# Nanobody design against a DUF2283 domain-containing protein

The target was a bacterial DUF2283 domain-containing protein, or possibly one domain of it. Its site was a surface of strands and adjoining loops that mixed acidic and hydrophobic side chains.

Target sequence: MRITYDPEADALYIALRDVPAVDGIDIEEGVSVDIDKDGHIIGIEILDASERLTPEELVNVSYENLLLAATEVP

Starting nanobody (VHH): QVQLQESGGGLVQAGGSLRLSCKASGITFNKFTMTWYRQAPGKERELVALIMPGGASKTVDSVKGRFTISRDNVQNTVYLEMNNLKPEDTAVYYCNAKLLGTIEEYWGQGTQVTVSS

Computed backbone of the complex, before any changes:
């Protein structure tokens, strides 16, 4: 999974899979879900990201994989 | 070889319409965000409209309601429908392609749009 922010476009992209989109589904203005040829979600397109997130939220991402946390028992 | 070729520019009277096209070759078009920029004489280049691979799009406030961006991923082409054109829309219009998640970027050579009063 890859998250990128393009500051020139003010566009945030969340890539679930690295395949070309064949279509998209609009969720709200400036937010679309990318789908592949089989109808599976492959990414999330978010425009005007600086109007939706604070500067701190744009630069900070937290990912917690609870499987890894569960295996770190002393 | 990557090529972005703009077309559809020209001279039009105020209130008129034009449709710009930008045909791309040498890239996996479906992975690129496509953007139209314009540059008037003596001014900085400015973003006009942008469309992501899945169709999320925006236009800047100065052209909102008058310009519409769209893309055809089968023909590898992005379009800019320009309606109710004004003299201040006079500029060279450039097609830009940027691969999502990278700094990989390509530019077309531009097409002139001239709007007479």
């Amino acid at each position: 999974m890859r998250i990128t922010y393009d500051p020139e476009a003010d566009a945030l992209y969340i890539a679930l899979r690295d395949v070309p989109a064949v279509d998209g589904i609009d969720i709200e203005e400036g937010v679309s879900v990318d789908i592949d040829k089989d109808g599976h979600i492959i990414g999330i397109e978010i425009l005007d990201a600086s109007e939706r997130l604070t500067p701190e939220e744009l630069v900070n991402v937290s990912y917690e994989n609870l499987l890894l946390a569960a295996t770190e028992v002393p | 070889q990557v090529q972005l070729q703009e077309s559809g520019g020209g001279l039009v009277q105020a209130g008129g319409s034009l449709r710009l096209s930008c045909k791309a070759s040498g890239i996996t078009f479906n992975k690129f965000t496509m953007t139209w920029y314009r540059q008037a004489p003596g001014k900085e280049r400015e973003l006009v409209a942008l469309i992501m691979p899945g169709g999320a799009s925006k236009t800047v406030d100065s052209v909102k309601g008058r310009f519409t961006i769209s893309r055809d991923n089968v023909q590898n082409t992005v379009y800019l429908e320009m309606n109710n054109l004004k003299p201040e829309d006079t500029a060279v219009y450039y097609c830009n392609a940027k691969l999502l998640g990278t700094i990989e970027e390509y530019w077309g050579q531009g097409t002139q749009v001239t709007v007479s009063s």

All structures and outcomes were computed, and none was checked by experiment. Each round mutated the template, meaning the best design so far. Numbering runs sequentially along each chain and follows no antibody scheme.

## Round 1: position 54

The mutation was G to H at position 54 in CDR2, where the glycine backbone hydrogen-bonded to target E45. Judged against the template, it conferred diminished predicted binding. No reliable pose emerged, but the close backbone approach may have left no room for a side chain.

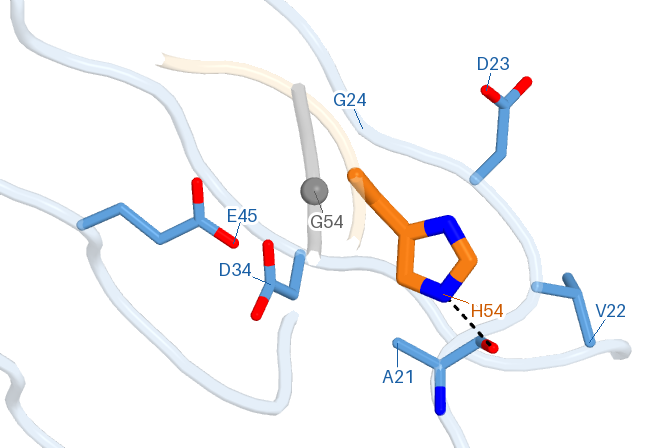
G to H at position 54 near target G24 and E45, with the old side chain gray, the new one orange and target residues blue. Throughout, dashed lines are the polar contacts of just the one model drawn; some don't hold up in repeat predictions, and the text doesn't count them.

## Round 2: positions 101 and 103

CDR3 received G to Y at position 101 and I to L at position 103. G101 grazed target R2 and T4, while I103 had no stable partner. Versus the template, the variant was predicted to bind about equally well, and it was not kept.

Y101 lay against target R2, A15 and D18 and made a backbone hydrogen bond to R2, while L103 reached target T4. Binder M52 lost target A11. The added contacts brought no clear predicted gain.

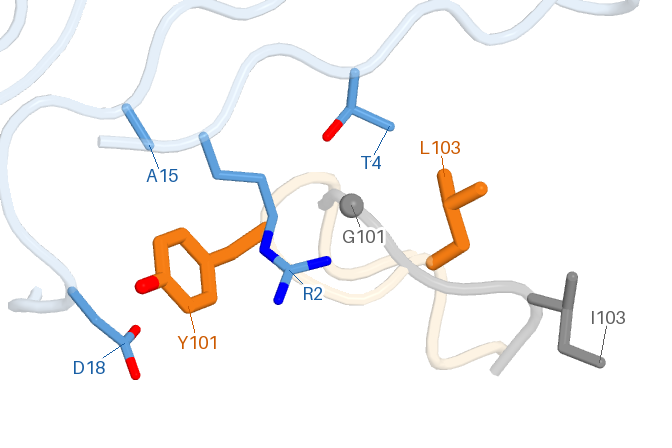
G to Y at position 101 and I to L at position 103, with target R2, T4, A15 and D18.

## Round 3: position 30

CDR1 received N to D at position 30. N30 rested on target P20 and hydrogen-bonded to the backbone of A21. Predicted affinity sank below the template's, and the pose was uncertain. Aspartate lacks asparagine's hydrogen-bond donor and adds negative charge near an acidic target, either of which could have hurt.

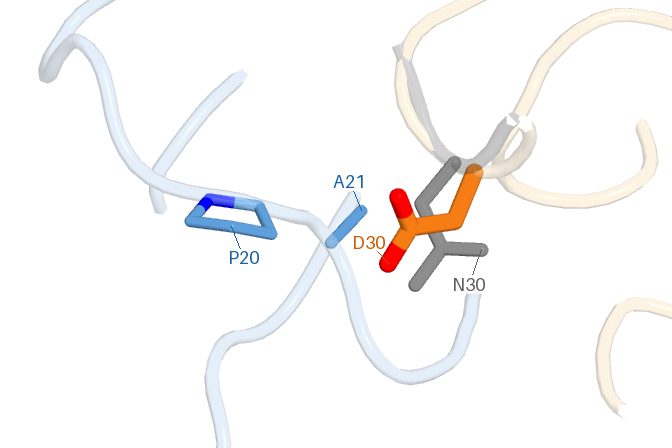
N to D at position 30, with target P20 and A21.

## Round 4: positions 31 and 100

This round combined K to Q at position 31 in CDR1 with L to N at position 100 in CDR3. K31 formed a salt bridge with target D18 and touched P20, while L100 leaned on target Y13. As a result of the pair, predicted affinity decreased. No dependable pose was found. Losing the positive charge, the hydrophobic side chain or both could explain the drop.

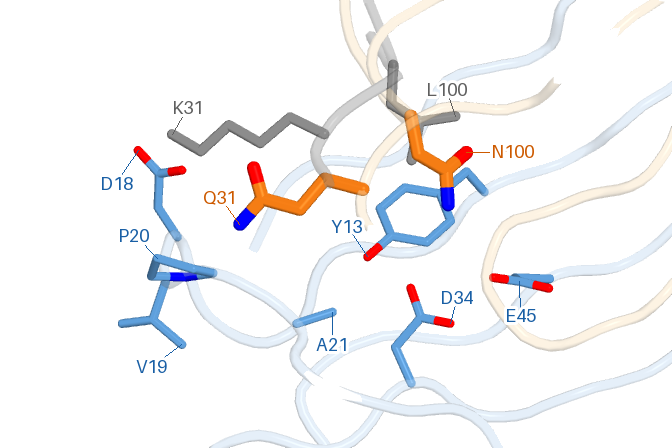
K to Q at position 31 and L to N at position 100, with target Y13, D18 and P20.

## Round 5: position 56

CDR2 received A to Y at position 56. A56 packed against target E45 and L47, with a backbone hydrogen bond to E45. The modelled interaction suffered relative to the template. The variant could not be placed with confidence, and the long, rigid ring may have fitted poorly.

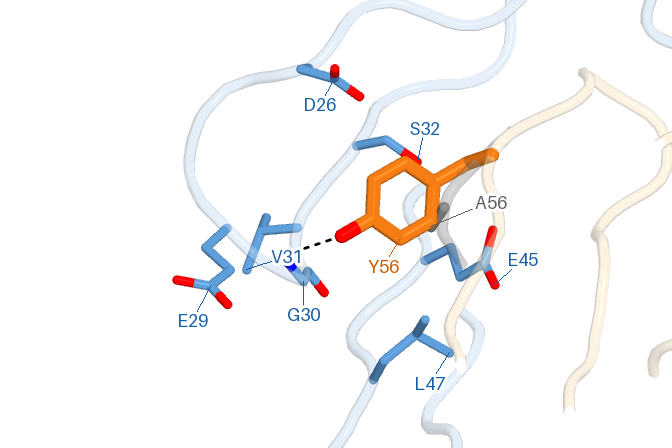
A to Y at position 56, with target V31, E45 and L47.

## Round 6: position 58

CDR2 received K to R at position 58. K58 made a salt bridge with target D48, hydrogen-bonded to the backbone of A9 and touched target L47. Judged against the template, the mutation conferred essentially no change in predicted binding, and it was not kept. R58 preserved the polar contacts but left target L47, suggesting that either basic residue could serve.

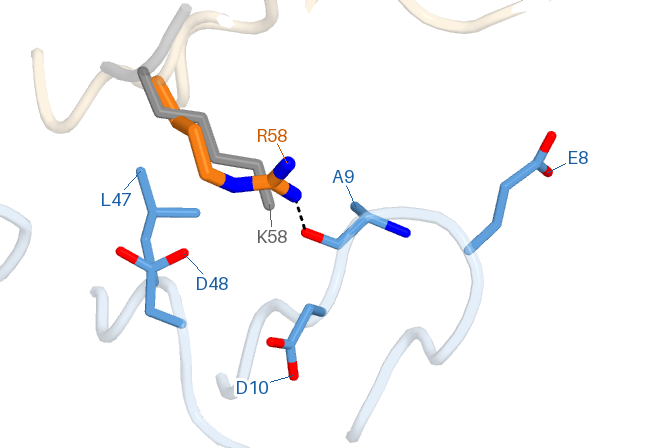
K to R at position 58, with target A9, L47 and D48.

## Round 7: position 52

CDR2 received M to L at position 52, where methionine spanned target A11, Y13, E45 and L47. Versus the template, the variant was predicted to bind worse, and its pose was unresolved. Shorter, branched leucine may have been unable to follow the surface as flexible methionine did.

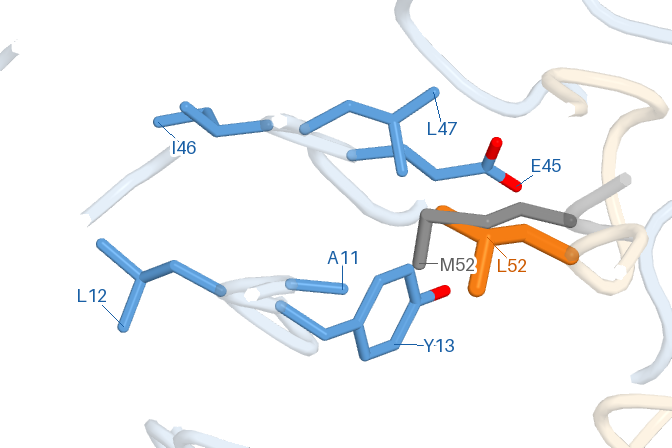
M to L at position 52, with target A11, Y13, E45 and L47.

## Round 8: positions 28 and 100

The mutations were T to I at position 28 in CDR1 and L to V at position 100. T28 only brushed target P20, while L100 sat against target Y13. Predicted affinity rose above the template's, and this variant became the template.

I28 packed onto target P20 and V100 retained Y13, although binder M52 lost target A11. A more hydrophobic partner for the proline ring plausibly helped, but neither mutation was tested alone.

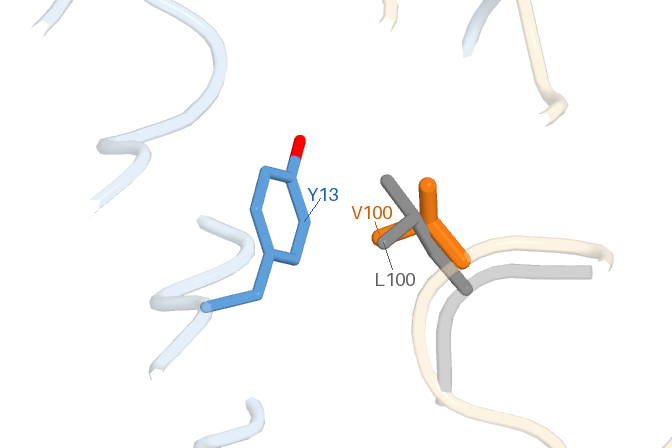
L to V at position 100, with target Y13.

## Round 9: position 30

N to D at position 30 was tried on the new template, where N30 still hydrogen-bonded to the backbone of target A21. As a result, predicted affinity decreased.

D30 touched target P20 but lost the bond to A21, and binder A56 lost a backbone hydrogen bond to target S32. This supported the inference that the asparagine amide mattered.

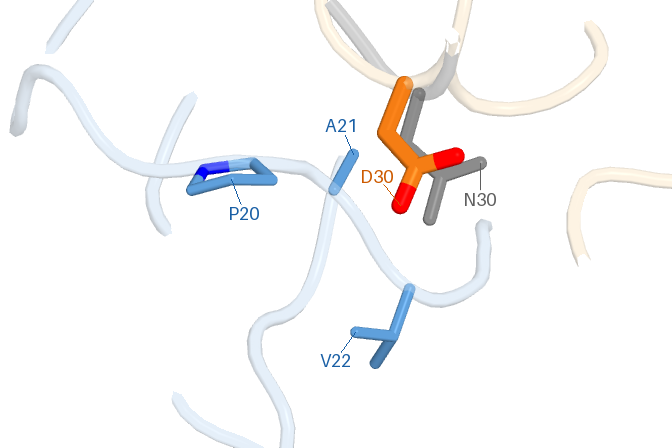
N to D at position 30, with target P20, A21 and V22.

## Round 10: positions 52 and 100

M to L at position 52 was paired with V to R at position 100. M52 contacted target Y13, E45 and L47, and V100 also touched Y13. The modelled interaction suffered greatly, leaving no trustworthy pose. L52 had already been unfavorable alone, and a long, charged side chain beside target Y13 may have added to the cost.

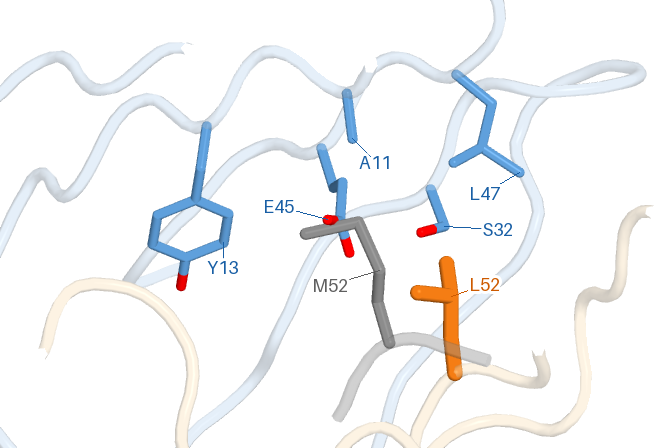
M to L at position 52, with target Y13, E45 and L47.

## Round 11: position 56

The mutation was A to L at position 56. In this template, A56 touched target E45 and L47 and made backbone hydrogen bonds to S32 and E45. Judged against the template, it conferred improved predicted binding and was carried forward.

L56 gave up the bond to target S32 but kept the other contacts and reached G30 and V31. Binder N30 and K31 gained contacts, while L50 and M52 lost target L47 and G55 lost a bond to target E45. Leucine probably filled a hydrophobic patch that alanine underused and tyrosine fitted poorly.

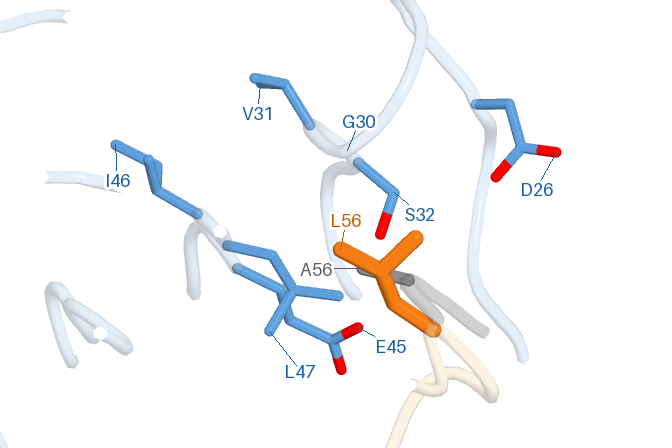
A to L at position 56, with target G30, V31, E45 and L47.

## Round 12: positions 31 and 101

This round combined K to M at position 31 with G to Y at position 101. K31 lay along target D18, V19 and P20 and formed a salt bridge with D18. G101 skimmed target R2, T4, Y13 and A15. Versus the template, the variant was predicted to bind worse.

M31 kept the packing without the salt bridge, and Y101 contacted target R2 and D18. As in round 4, the missing charge was a likely cause, though it was not isolated.

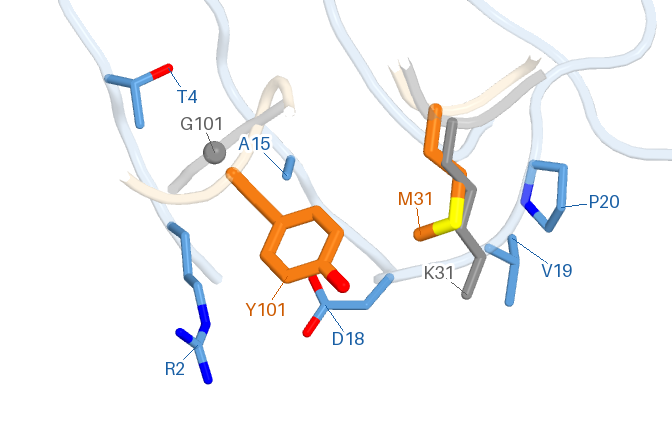
K to M at position 31 and G to Y at position 101, with target R2, D18, V19 and P20.

## Round 13: positions 30 and 101

The mutations were N to R at position 30 and G to Q at position 101. N30 touched target P20 and bonded to the A21 backbone through both its backbone and side chain. G101 lightly touched the target around R2 and A15. Predicted affinity sank far below the template's.

R30 packed against target P20 and A21 but traded the A21 bonds for one to the V22 backbone. Q101 touched target A15. Arginine may have disturbed the close fit of CDR1, although Q101 could also have contributed.

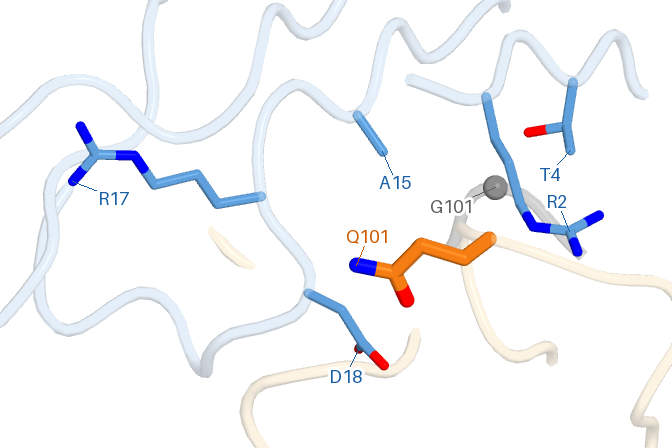
G to Q at position 101, with target R2, A15 and D18.

## Round 14: position 54

The mutation was G to W at position 54, whose backbone now hydrogen-bonded to target E45 and the backbone of G24. As a result, predicted affinity decreased sharply, and no credible pose remained. Like histidine, tryptophan probably crowded a spot suited to glycine.

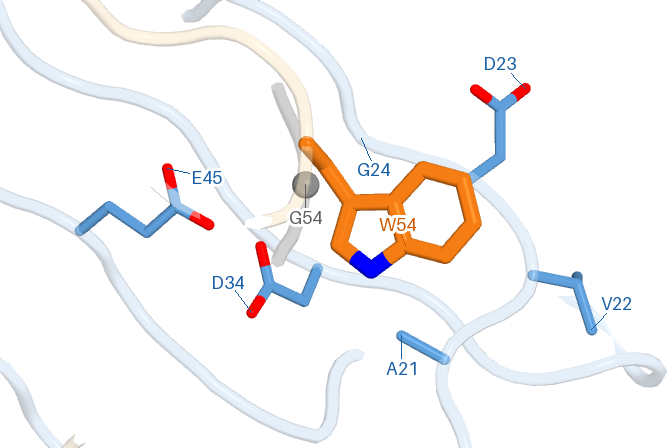
G to W at position 54, with target G24, D34 and E45.

## Round 15: positions 101 and 103

G to Y at position 101 and I to L at position 103 were tried on the current template. G101 made only glancing contact with target R2, T4, Y13 and A15, and I103 had no lasting contact. The modelled interaction benefited, and the variant became the template.

Y101 again covered target R2, A15 and D18 and made a backbone hydrogen bond to R2. L103 reached target D6 as well as T4. Binder M52 regained target A11 and L47, and K31 added a bond to the target D18 backbone, while binder L47 lost target E8. Since this pair was neutral in round 2, its value apparently depended on the intervening mutations.

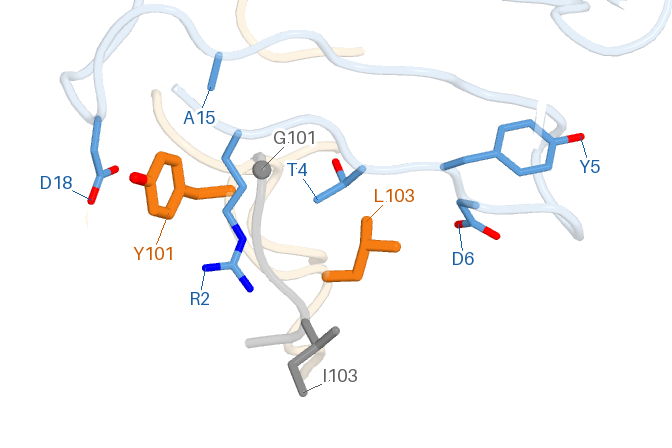
G to Y at position 101 and I to L at position 103, with target R2, T4, D6, A15 and D18.

## Round 16: positions 54 and 102

G to Y at position 54 was paired with T to E at position 102 in CDR3. The G54 backbone bonded to target G24 and E45, while T102 scarcely met target R2 and T4. Judged against the template, the pair conferred greatly diminished predicted binding. The pose was unreliable. Crowding at position 54 would fit the earlier rounds, but the effect of E102 remained unknown.

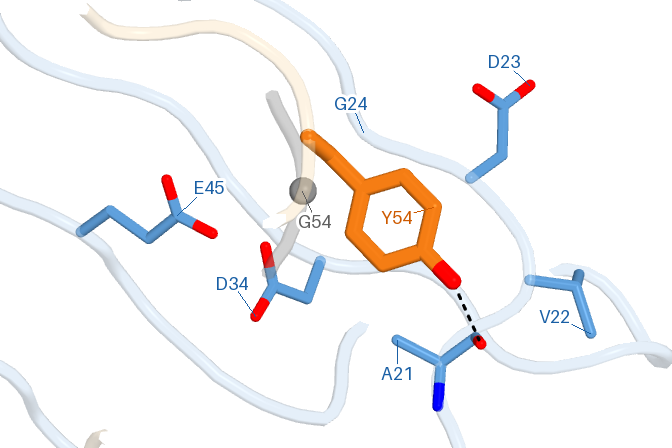
G to Y at position 54, with target G24, D34 and E45.

## Overall design and what the target favored

The best design came from round 15 and carried I28, L56, V100, Y101 and L103. Its predicted binding was far better than the start's, with a confidently modelled interface.

Final nanobody: QVQLQESGGGLVQAGGSLRLSCKASGIIFNKFTMTWYRQAPGKERELVALIMPGGLSKTVDSVKGRFTISRDNVQNTVYLEMNNLKPEDTAVYYCNAKLVYTLEEYWGQGTQVTVSS

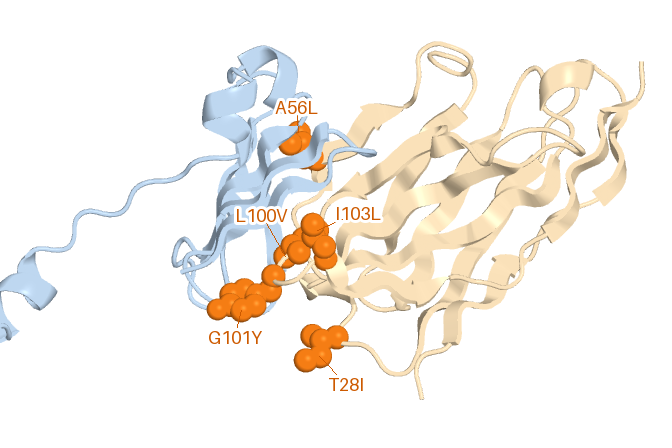
The whole final complex, with the target pale blue, the binder pale orange and side chains that differ from the start as orange spheres.

The predictions favored hydrophobic side chains of the right shape over the target's strands: flexible M52 across A11, Y13, E45 and L47, medium-sized L56 against V31 and L47, and valine or leucine at position 100 against Y13. At the edges, binder I28 covered target P20, and Y101 with L103 extended along target R2, T4 and D6, though these were favored only in combination.

Positive charges suited the target's aspartates, with binder K31 meeting D18, lysine or arginine at position 58 meeting D48, and the unmutated K98 meeting D6. Binder N30 and G54 supplied close hydrogen bonds to the target's backbone.

The predictions argued against bulky rings at position 54, tyrosine at 56, leucine at 52 and aspartate at 30. On weaker evidence from paired mutations, they also disfavored arginine at 30, a neutral residue at 31 and a polar or charged residue at 100.